# Minibinder variants against the S23 ribosomal protein

The target was the S23 ribosomal protein from Bacteroidota.

Target sequence: MFLQLNHQQFDIYKVSRVFVKECYKATSSFPPEEKFTLTQQIRRAAFSVFLNIAEGFSRKSSIERKRFFEISRGSLNEIDAALDVAADLGYCQKERLSELGTYALRTYQMLSKLISS

Starting minibinder: MAEAILAFRELVERAALSEDVKERLFEAAEDIEEKYPDELAAGDEEAILKAIDDMLDATEEILNN

The two are predicted to dock like this:
Amino acid sequence: MFLQLNHQQFDIYKVSRVFVKECYKATSSFPPEEKFTLTQQIRRAAFSVFLNIAEGFSRKSSIERKRFFEISRGSLNEIDAALDVAADLGYCQKERLSELGTYALRTYQMLSKLISS
Amino acid sequence: MAEAILAFRELVERAALSEDVKERLFEAAEDIEEKYPDELAAGDEEAILKAIDDMLDATEEILNN
């Protein structure tokens, strides 16, 4: 039972870390005029995904843990919407961000399980 | 200072963390920046991604230990 919880913590850290790096790589091709807007928004939200996961696991209260996991999941939604905007503006093609998409979905699903448990 | 490290520092500053935890995270960011000084100054993508990975390692260790 306790070993299962530690395994879930390890897995979500591993998956979300890849997601953060994929966000950095995806935004590296954005034009310079977005440096302090769309690029910065996505990169800050990506770090927020991970930080809120780590903060959730550091809390003892189940209610408090789930609140941090919900904040993290909200940051994923923010990134997804921002990437839709980036694609609409011609900065990227979301279909060419398959690694980012894969790890975003995996992180989201793991967070949803932690929130509902 | 590499932009990724700066973004991390800003997030930590605004986080709901104790000042002791913030100080430990700031120290880790400083140590990481010093590991790849020339590469980060040049904007080497591989070094930036490694620095990001190291920052996430530090966050995980400090907040969960």

All structures and outcomes here were predicted by a model, and none was measured in an experiment.

## Helix 4 and the stretch after helix 1

The first mutant changed binder Ile48 to Val in helix 4, where the isoleucine rested against target Tyr24. The swap was expected to make little difference and was not kept. Valine still reached Tyr24, so the extra methyl group seemed dispensable.

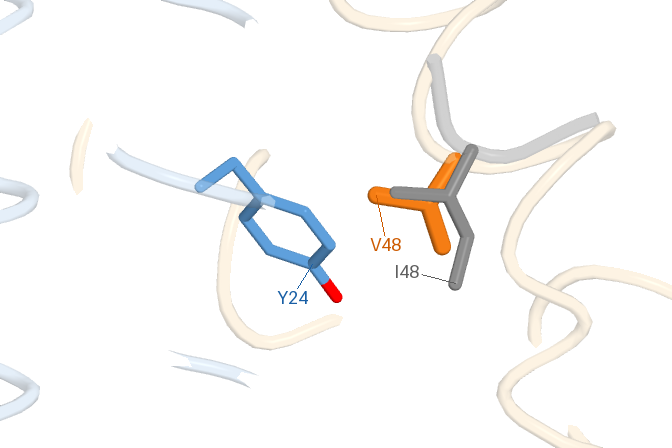
Ile48 to Val beside target Tyr24, with the old side chain gray, the new one orange and target residues blue. Throughout, dashed lines are the polar contacts of just the one model drawn; the description keeps to bonds found in a majority of the models.

In the binder loop after helix 1, Ala16 to Tyr replaced a residue with a backbone hydrogen bond to target Arg59. This was expected to hurt. The mutant could not be placed reliably on the target, leaving no contacts to explain the result.

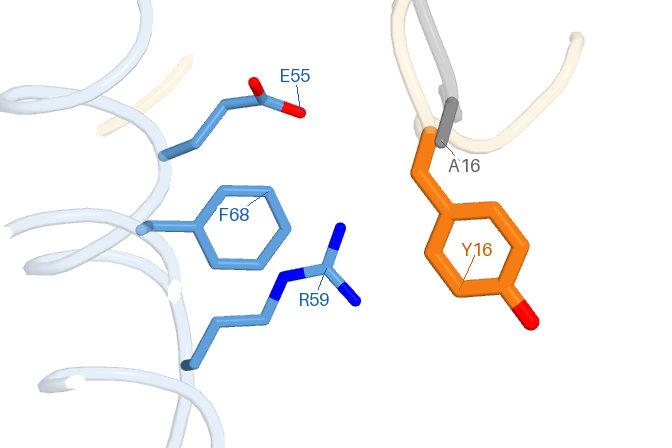
Ala16 to Tyr, with target Glu55, Arg59 and Phe68.

Leu56 to Trp enlarged a helix 4 side chain nestled among target Arg17, Val20, Phe47 and Phe50. Tryptophan was expected to hurt, and its complex was uncertain. The double ring may have been too big for this largely nonpolar site.

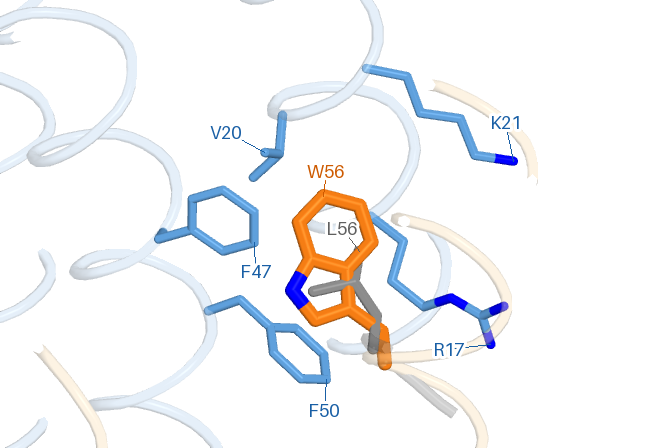
Leu56 to Trp, with target Arg17, Val20, Lys21, Phe47 and Phe50.

One turn away, Ile52 to Lys put a charge where the binder touched target Tyr24 and Phe47. The swap was expected to hurt. No dependable binding arrangement emerged, perhaps because lysine would have to shed water to fill the isoleucine's place.

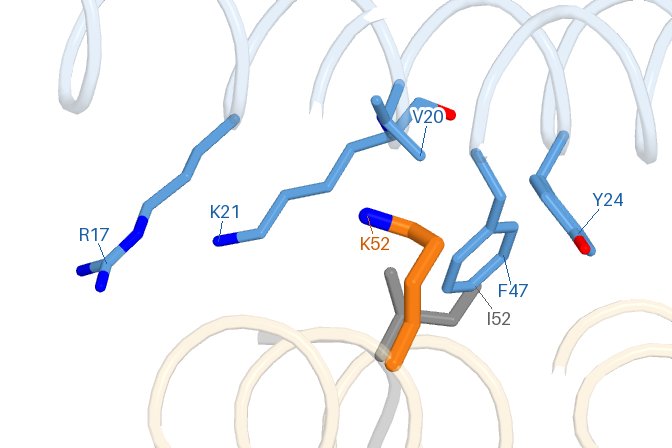
Ile52 to Lys, with target Arg17, Val20, Lys21, Tyr24 and Phe47.

Still on the starting design, binder Val21 to Lys altered a helix 2 position with no consistent target contact. It was expected to help greatly, and this mutant became the best design so far. The lysine had no consistent partner either. Binder Ile52 gained contact with target Lys21, while binder Glu10 traded its salt bridge to target Arg44 for packing there and a hydrogen bond to target Gln40. The links from binder Ala16 to target Arg59 and binder Glu60 to target Arg17 disappeared. These scattered shifts did not clearly explain the gain.

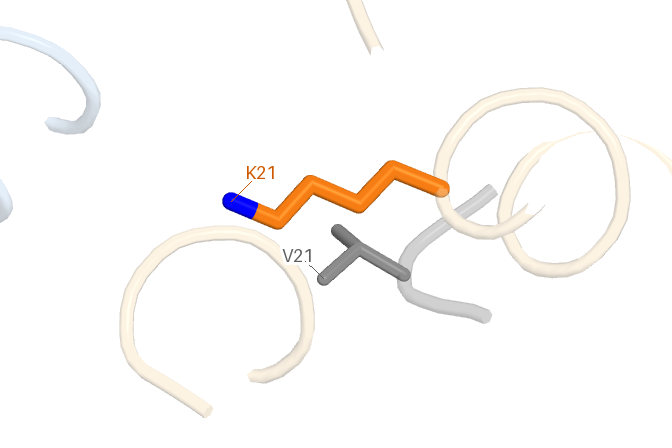
Binder Val21 to Lys, with no target residue near enough to draw.

## The middle of the interface

With Lys21 carried forward, binder Leu11 to Tyr changed a helix 1 residue lying against target Phe47, Ser48 and Leu51. This was expected to hurt badly. Tyrosine formed a hydrogen bond to target Asn52 but lost Phe47, and binder Leu63 came off target Leu51. The ring's bulk probably disturbed how the helices sat.

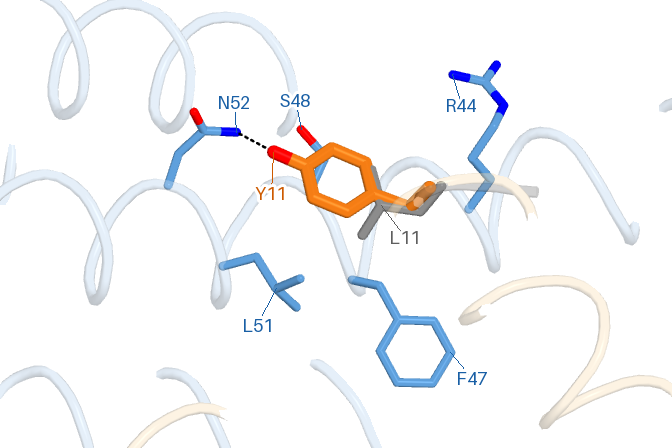
Leu11 to Tyr, with target Arg44, Phe47, Ser48, Leu51 and Asn52.

Ala7 to Val added bulk where helix 1 met target Arg43, Arg44 and Phe47. Valine was expected to hurt. It lost Arg43, and binder Glu3 and Glu10 lost their respective links to target Lys35 and Gln40. A branched side chain may have prevented the close approach that alanine allowed.

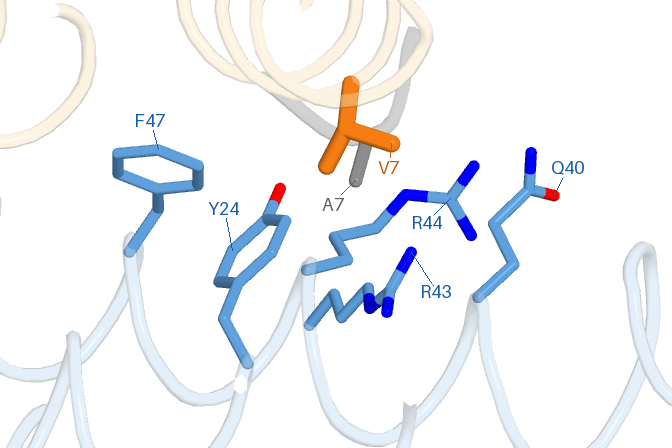
Ala7 to Val, with target Tyr24, Gln40, Arg43, Arg44 and Phe47.

Leu56 to Val shortened the helix 4 residue that touched target Arg17, Val20, Phe47 and Phe50. The swap was expected to hurt severely. Valine kept Arg17 and Phe50 but fell short of Val20 and Phe47. Together with the tryptophan mutant, this suggested a pocket sized for leucine.

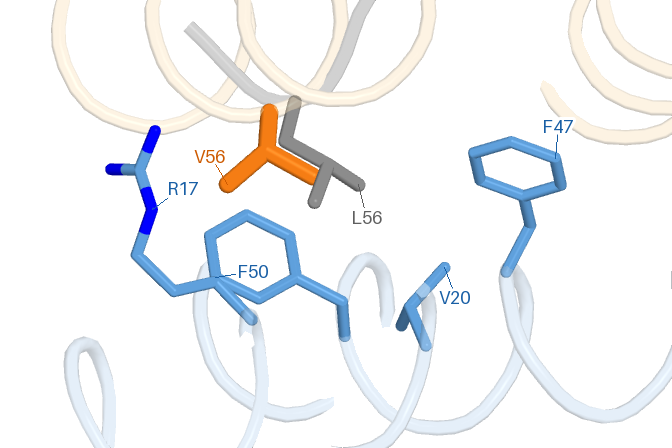
Leu56 to Val, with target Arg17, Val20, Phe47 and Phe50.

Early in helix 1, Ala4 to Val enlarged a side chain that leaned on target Tyr24. This was expected to help, and Val4 joined Lys21 in the best design so far. Valine touched target Phe47 instead, while binder Ala7 lost its contact with that ring. The larger nonpolar group may have covered the phenylalanine better.

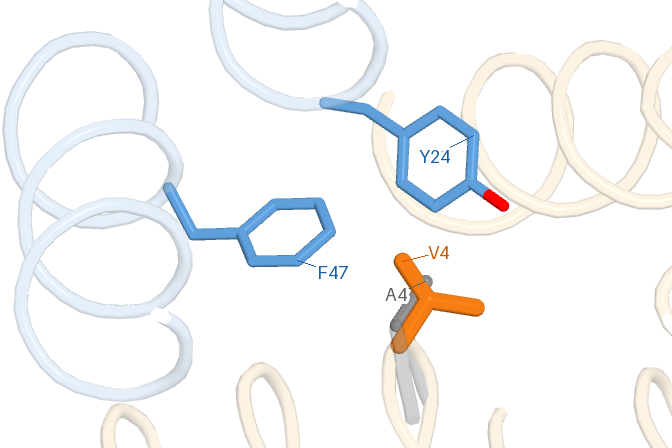
Ala4 to Val, with target Tyr24 and Phe47.

## Along helices 1 and 4

Near the end of helix 4, Leu63 to Asn put a polar group where the binder touched target Leu51, Ala54 and Glu55. It was expected neither to help nor to hurt, so leucine stayed. Asparagine hydrogen-bonded to Glu55 and met target Ser58, while binder Ala15 and Leu17 picked up Leu51, possibly offsetting the lost packing.

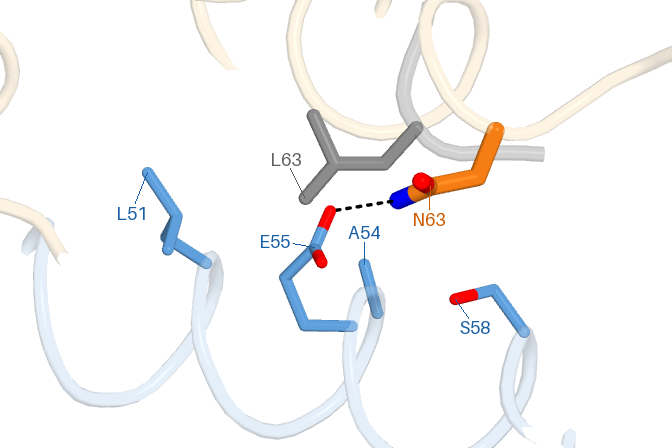
Leu63 to Asn, with target Leu51, Ala54, Glu55 and Ser58.

Glu3 to Asp shortened a helix 1 acid that formed salt bridges with target Lys35 and Arg43. Little change was expected, and glutamate was retained. Aspartate held only Lys35, while binder Val4 gained target Tyr24. The Arg43 bridge appeared either minor or replaceable.

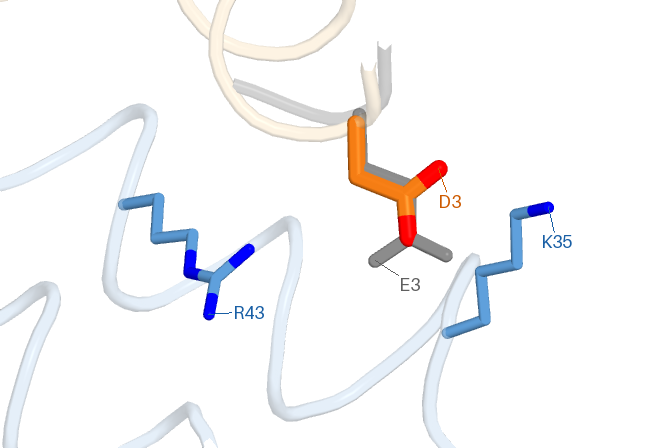
Glu3 to Asp, with target Lys35 and Arg43.

Further along helix 1, Glu10 to Ala removed a side chain that hydrogen-bonded to target Gln40 and lay against target Arg44. The swap was expected to be neutral and was set aside. Alanine only grazed Arg44, and binder Leu6 lost target Phe36 and Gln40, suggesting that these contacts contributed little.

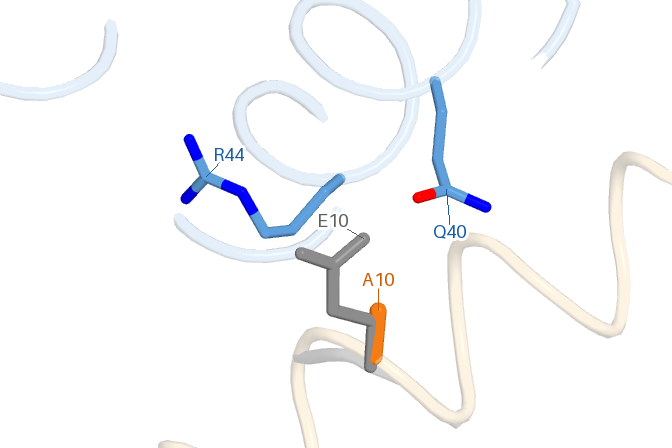
Glu10 to Ala, with target Gln40 and Arg44.

Glu10 to Met replaced the same partner of target Gln40 and Arg44 with a long, uncharged chain. No real effect was expected, and Glu10 remained. Methionine merely brushed both residues, so the position seemed to depend little on charge or length.

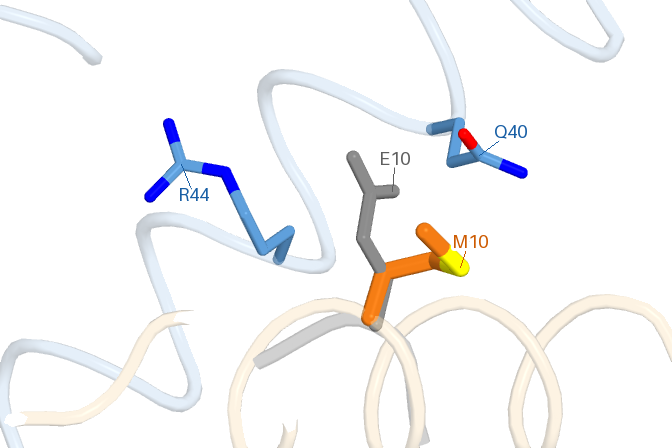
Glu10 to Met, with target Gln40 and Arg44.

In helix 4, Leu56 to Arg changed the residue seated among target Arg17, Val20, Phe47 and Phe50. Arginine was expected to hurt greatly. The model found no trustworthy placement for this mutant. Burying a long, positive side chain in a greasy pocket beside target Arg17 was a plausible cause.

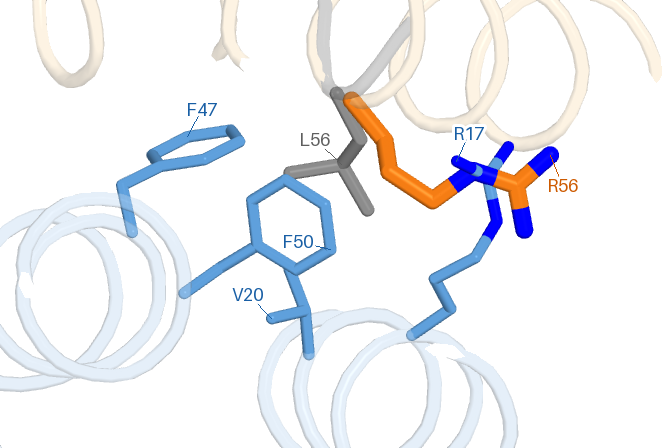
Leu56 to Arg overlaid on the earlier design's pose, with target Arg17, Val20, Phe47 and Phe50.

Leu63 to Thr trimmed the binder's contact with target Leu51, Ala54 and Glu55 to a small, branched side chain. This was expected to matter little and was not adopted. Threonine kept only Ala54, but binder Ala15 and Leu17 reached Leu51, and Leu17 also met Glu55. As with asparagine, other residues may have compensated.

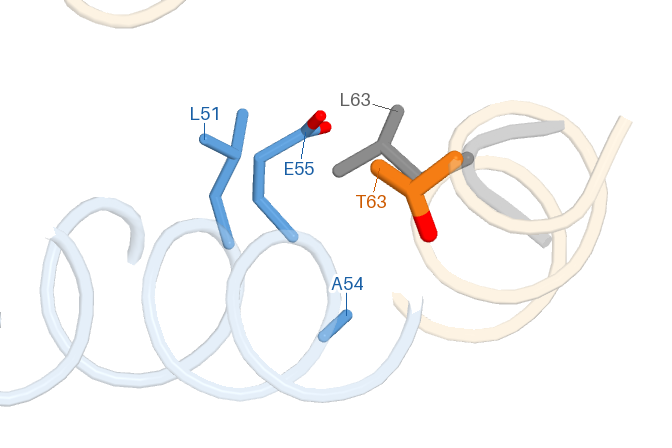
Leu63 to Thr, with target Leu51, Ala54 and Glu55.

Leu63 to Phe offered a ring to the same target residues, Leu51, Ala54 and Glu55. The expected effect was negligible, leaving the best design so far unchanged. Phenylalanine preserved those contacts and added target Ser58. This helix end apparently had room for varied side chains without rewarding extra surface.

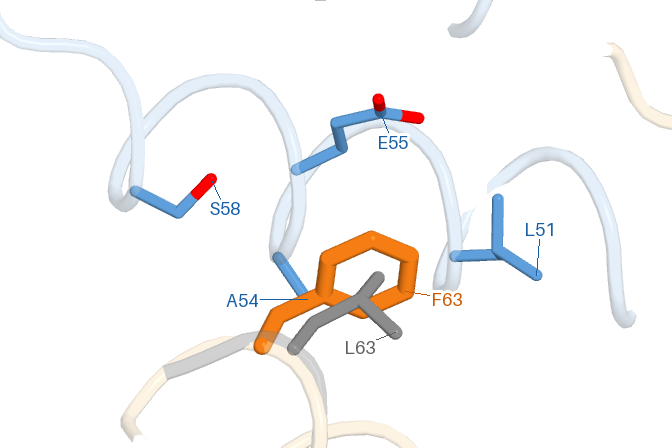
Leu63 to Phe, with target Leu51, Ala54, Glu55 and Ser58.

## Helix 1 opposite target Ser48

Binder Leu11 to Pro replaced a side chain that by then touched target Arg44, Phe47, Ser48 and Leu51. Proline was expected to hurt. It made only glancing contact with those residues, but the likelier cost was to helix 1 itself, since proline lacks the backbone hydrogen that a helix uses for bonding.

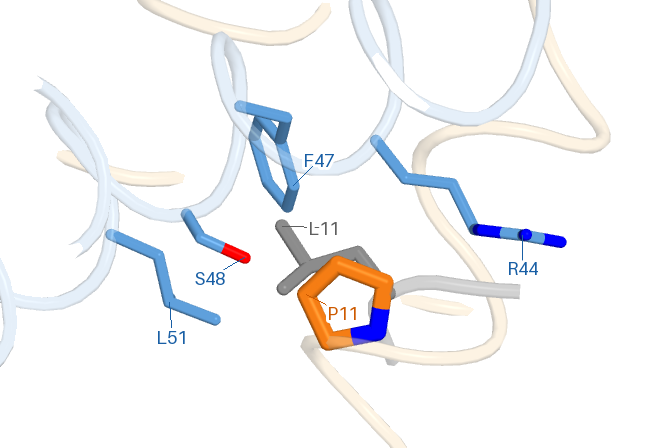
Leu11 to Pro, with target Arg44, Phe47, Ser48 and Leu51.

Leu11 to His put a polar ring in the leucine's place against target Arg44, Phe47, Ser48 and Leu51. This swap was also expected to hurt. Histidine lost Arg44 and kept the rest. Like tyrosine, it may have been too bulky and rigid for the gap.

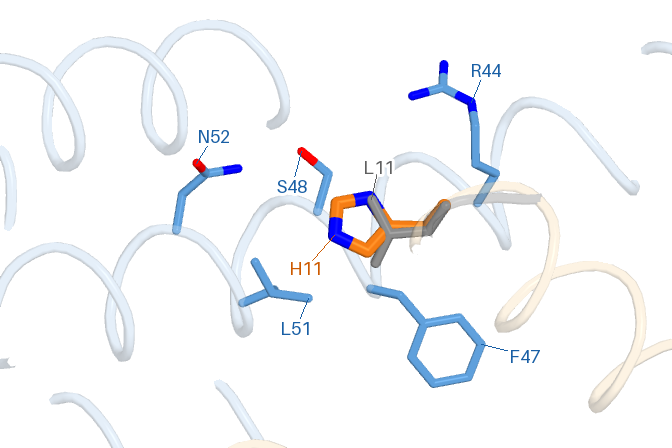
Leu11 to His, with target Arg44, Phe47, Ser48, Leu51 and Asn52.

Leu11 to Gly removed the side chain facing target Arg44, Phe47, Ser48 and Leu51 altogether. It was expected to help and was kept. Glycine hardly met the target, and binder Leu6 and Leu63 lost some packing. However, binder Ala7 regained target Phe47, binder Val12 reached target Leu51, and binder Glu3 gained a backbone hydrogen bond with target Gln40. Although glycine usually destabilizes helices, here it may have let helix 1 settle closer without proline's distortion.

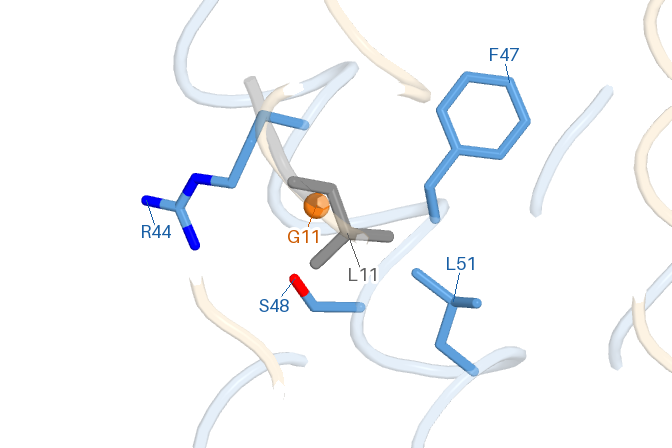
Leu11 to Gly, with target Arg44, Phe47, Ser48 and Leu51.

## The whole interface

The best design overall combined Ala4 to Val, Leu11 to Gly and Val21 to Lys, which together were expected to help greatly relative to the start. In its confidently modelled complex, binder Lys21 formed a salt bridge with target Glu55, a contact not seen when that swap was first made.

Final sequence: MAEVILAFREGVERAALSEDKKERLFEAAEDIEEKYPDELAAGDEEAILKAIDDMLDATEEILNN

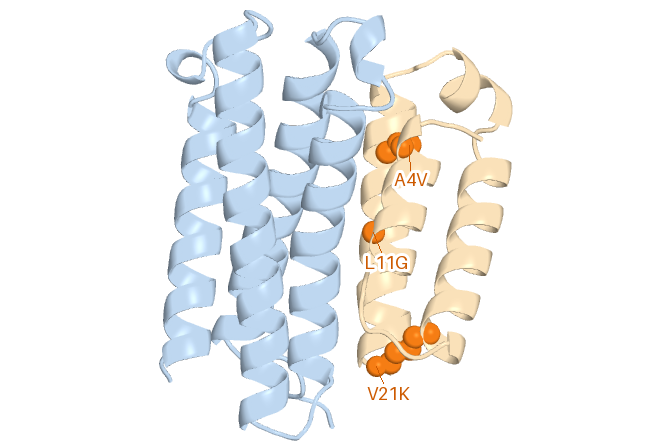
The final complex, with the target pale blue, the binder pale orange and side chains that differ from the start as orange spheres.

The predictions favored a well-fitted nonpolar face around target Phe47. On binder helix 4, that meant leucine at 56, rather than a larger, smaller or charged residue, and isoleucine rather than lysine at 52. Binder Asp53, Asp57 and Glu60 bordered this face with salt bridges to target Arg17, though none was varied.

On binder helix 1, the predictions favored valine at 4, alanine at 7 and glycine at 11, and on helix 2 they strongly preferred lysine to valine at 21. Binder positions 3, 10, 48 and 63 tolerated the swaps tried. The changes to avoid, as modelled, were positive charge in the nonpolar center, valine at 7, aromatic rings or proline at 11, and tyrosine at loop position 16.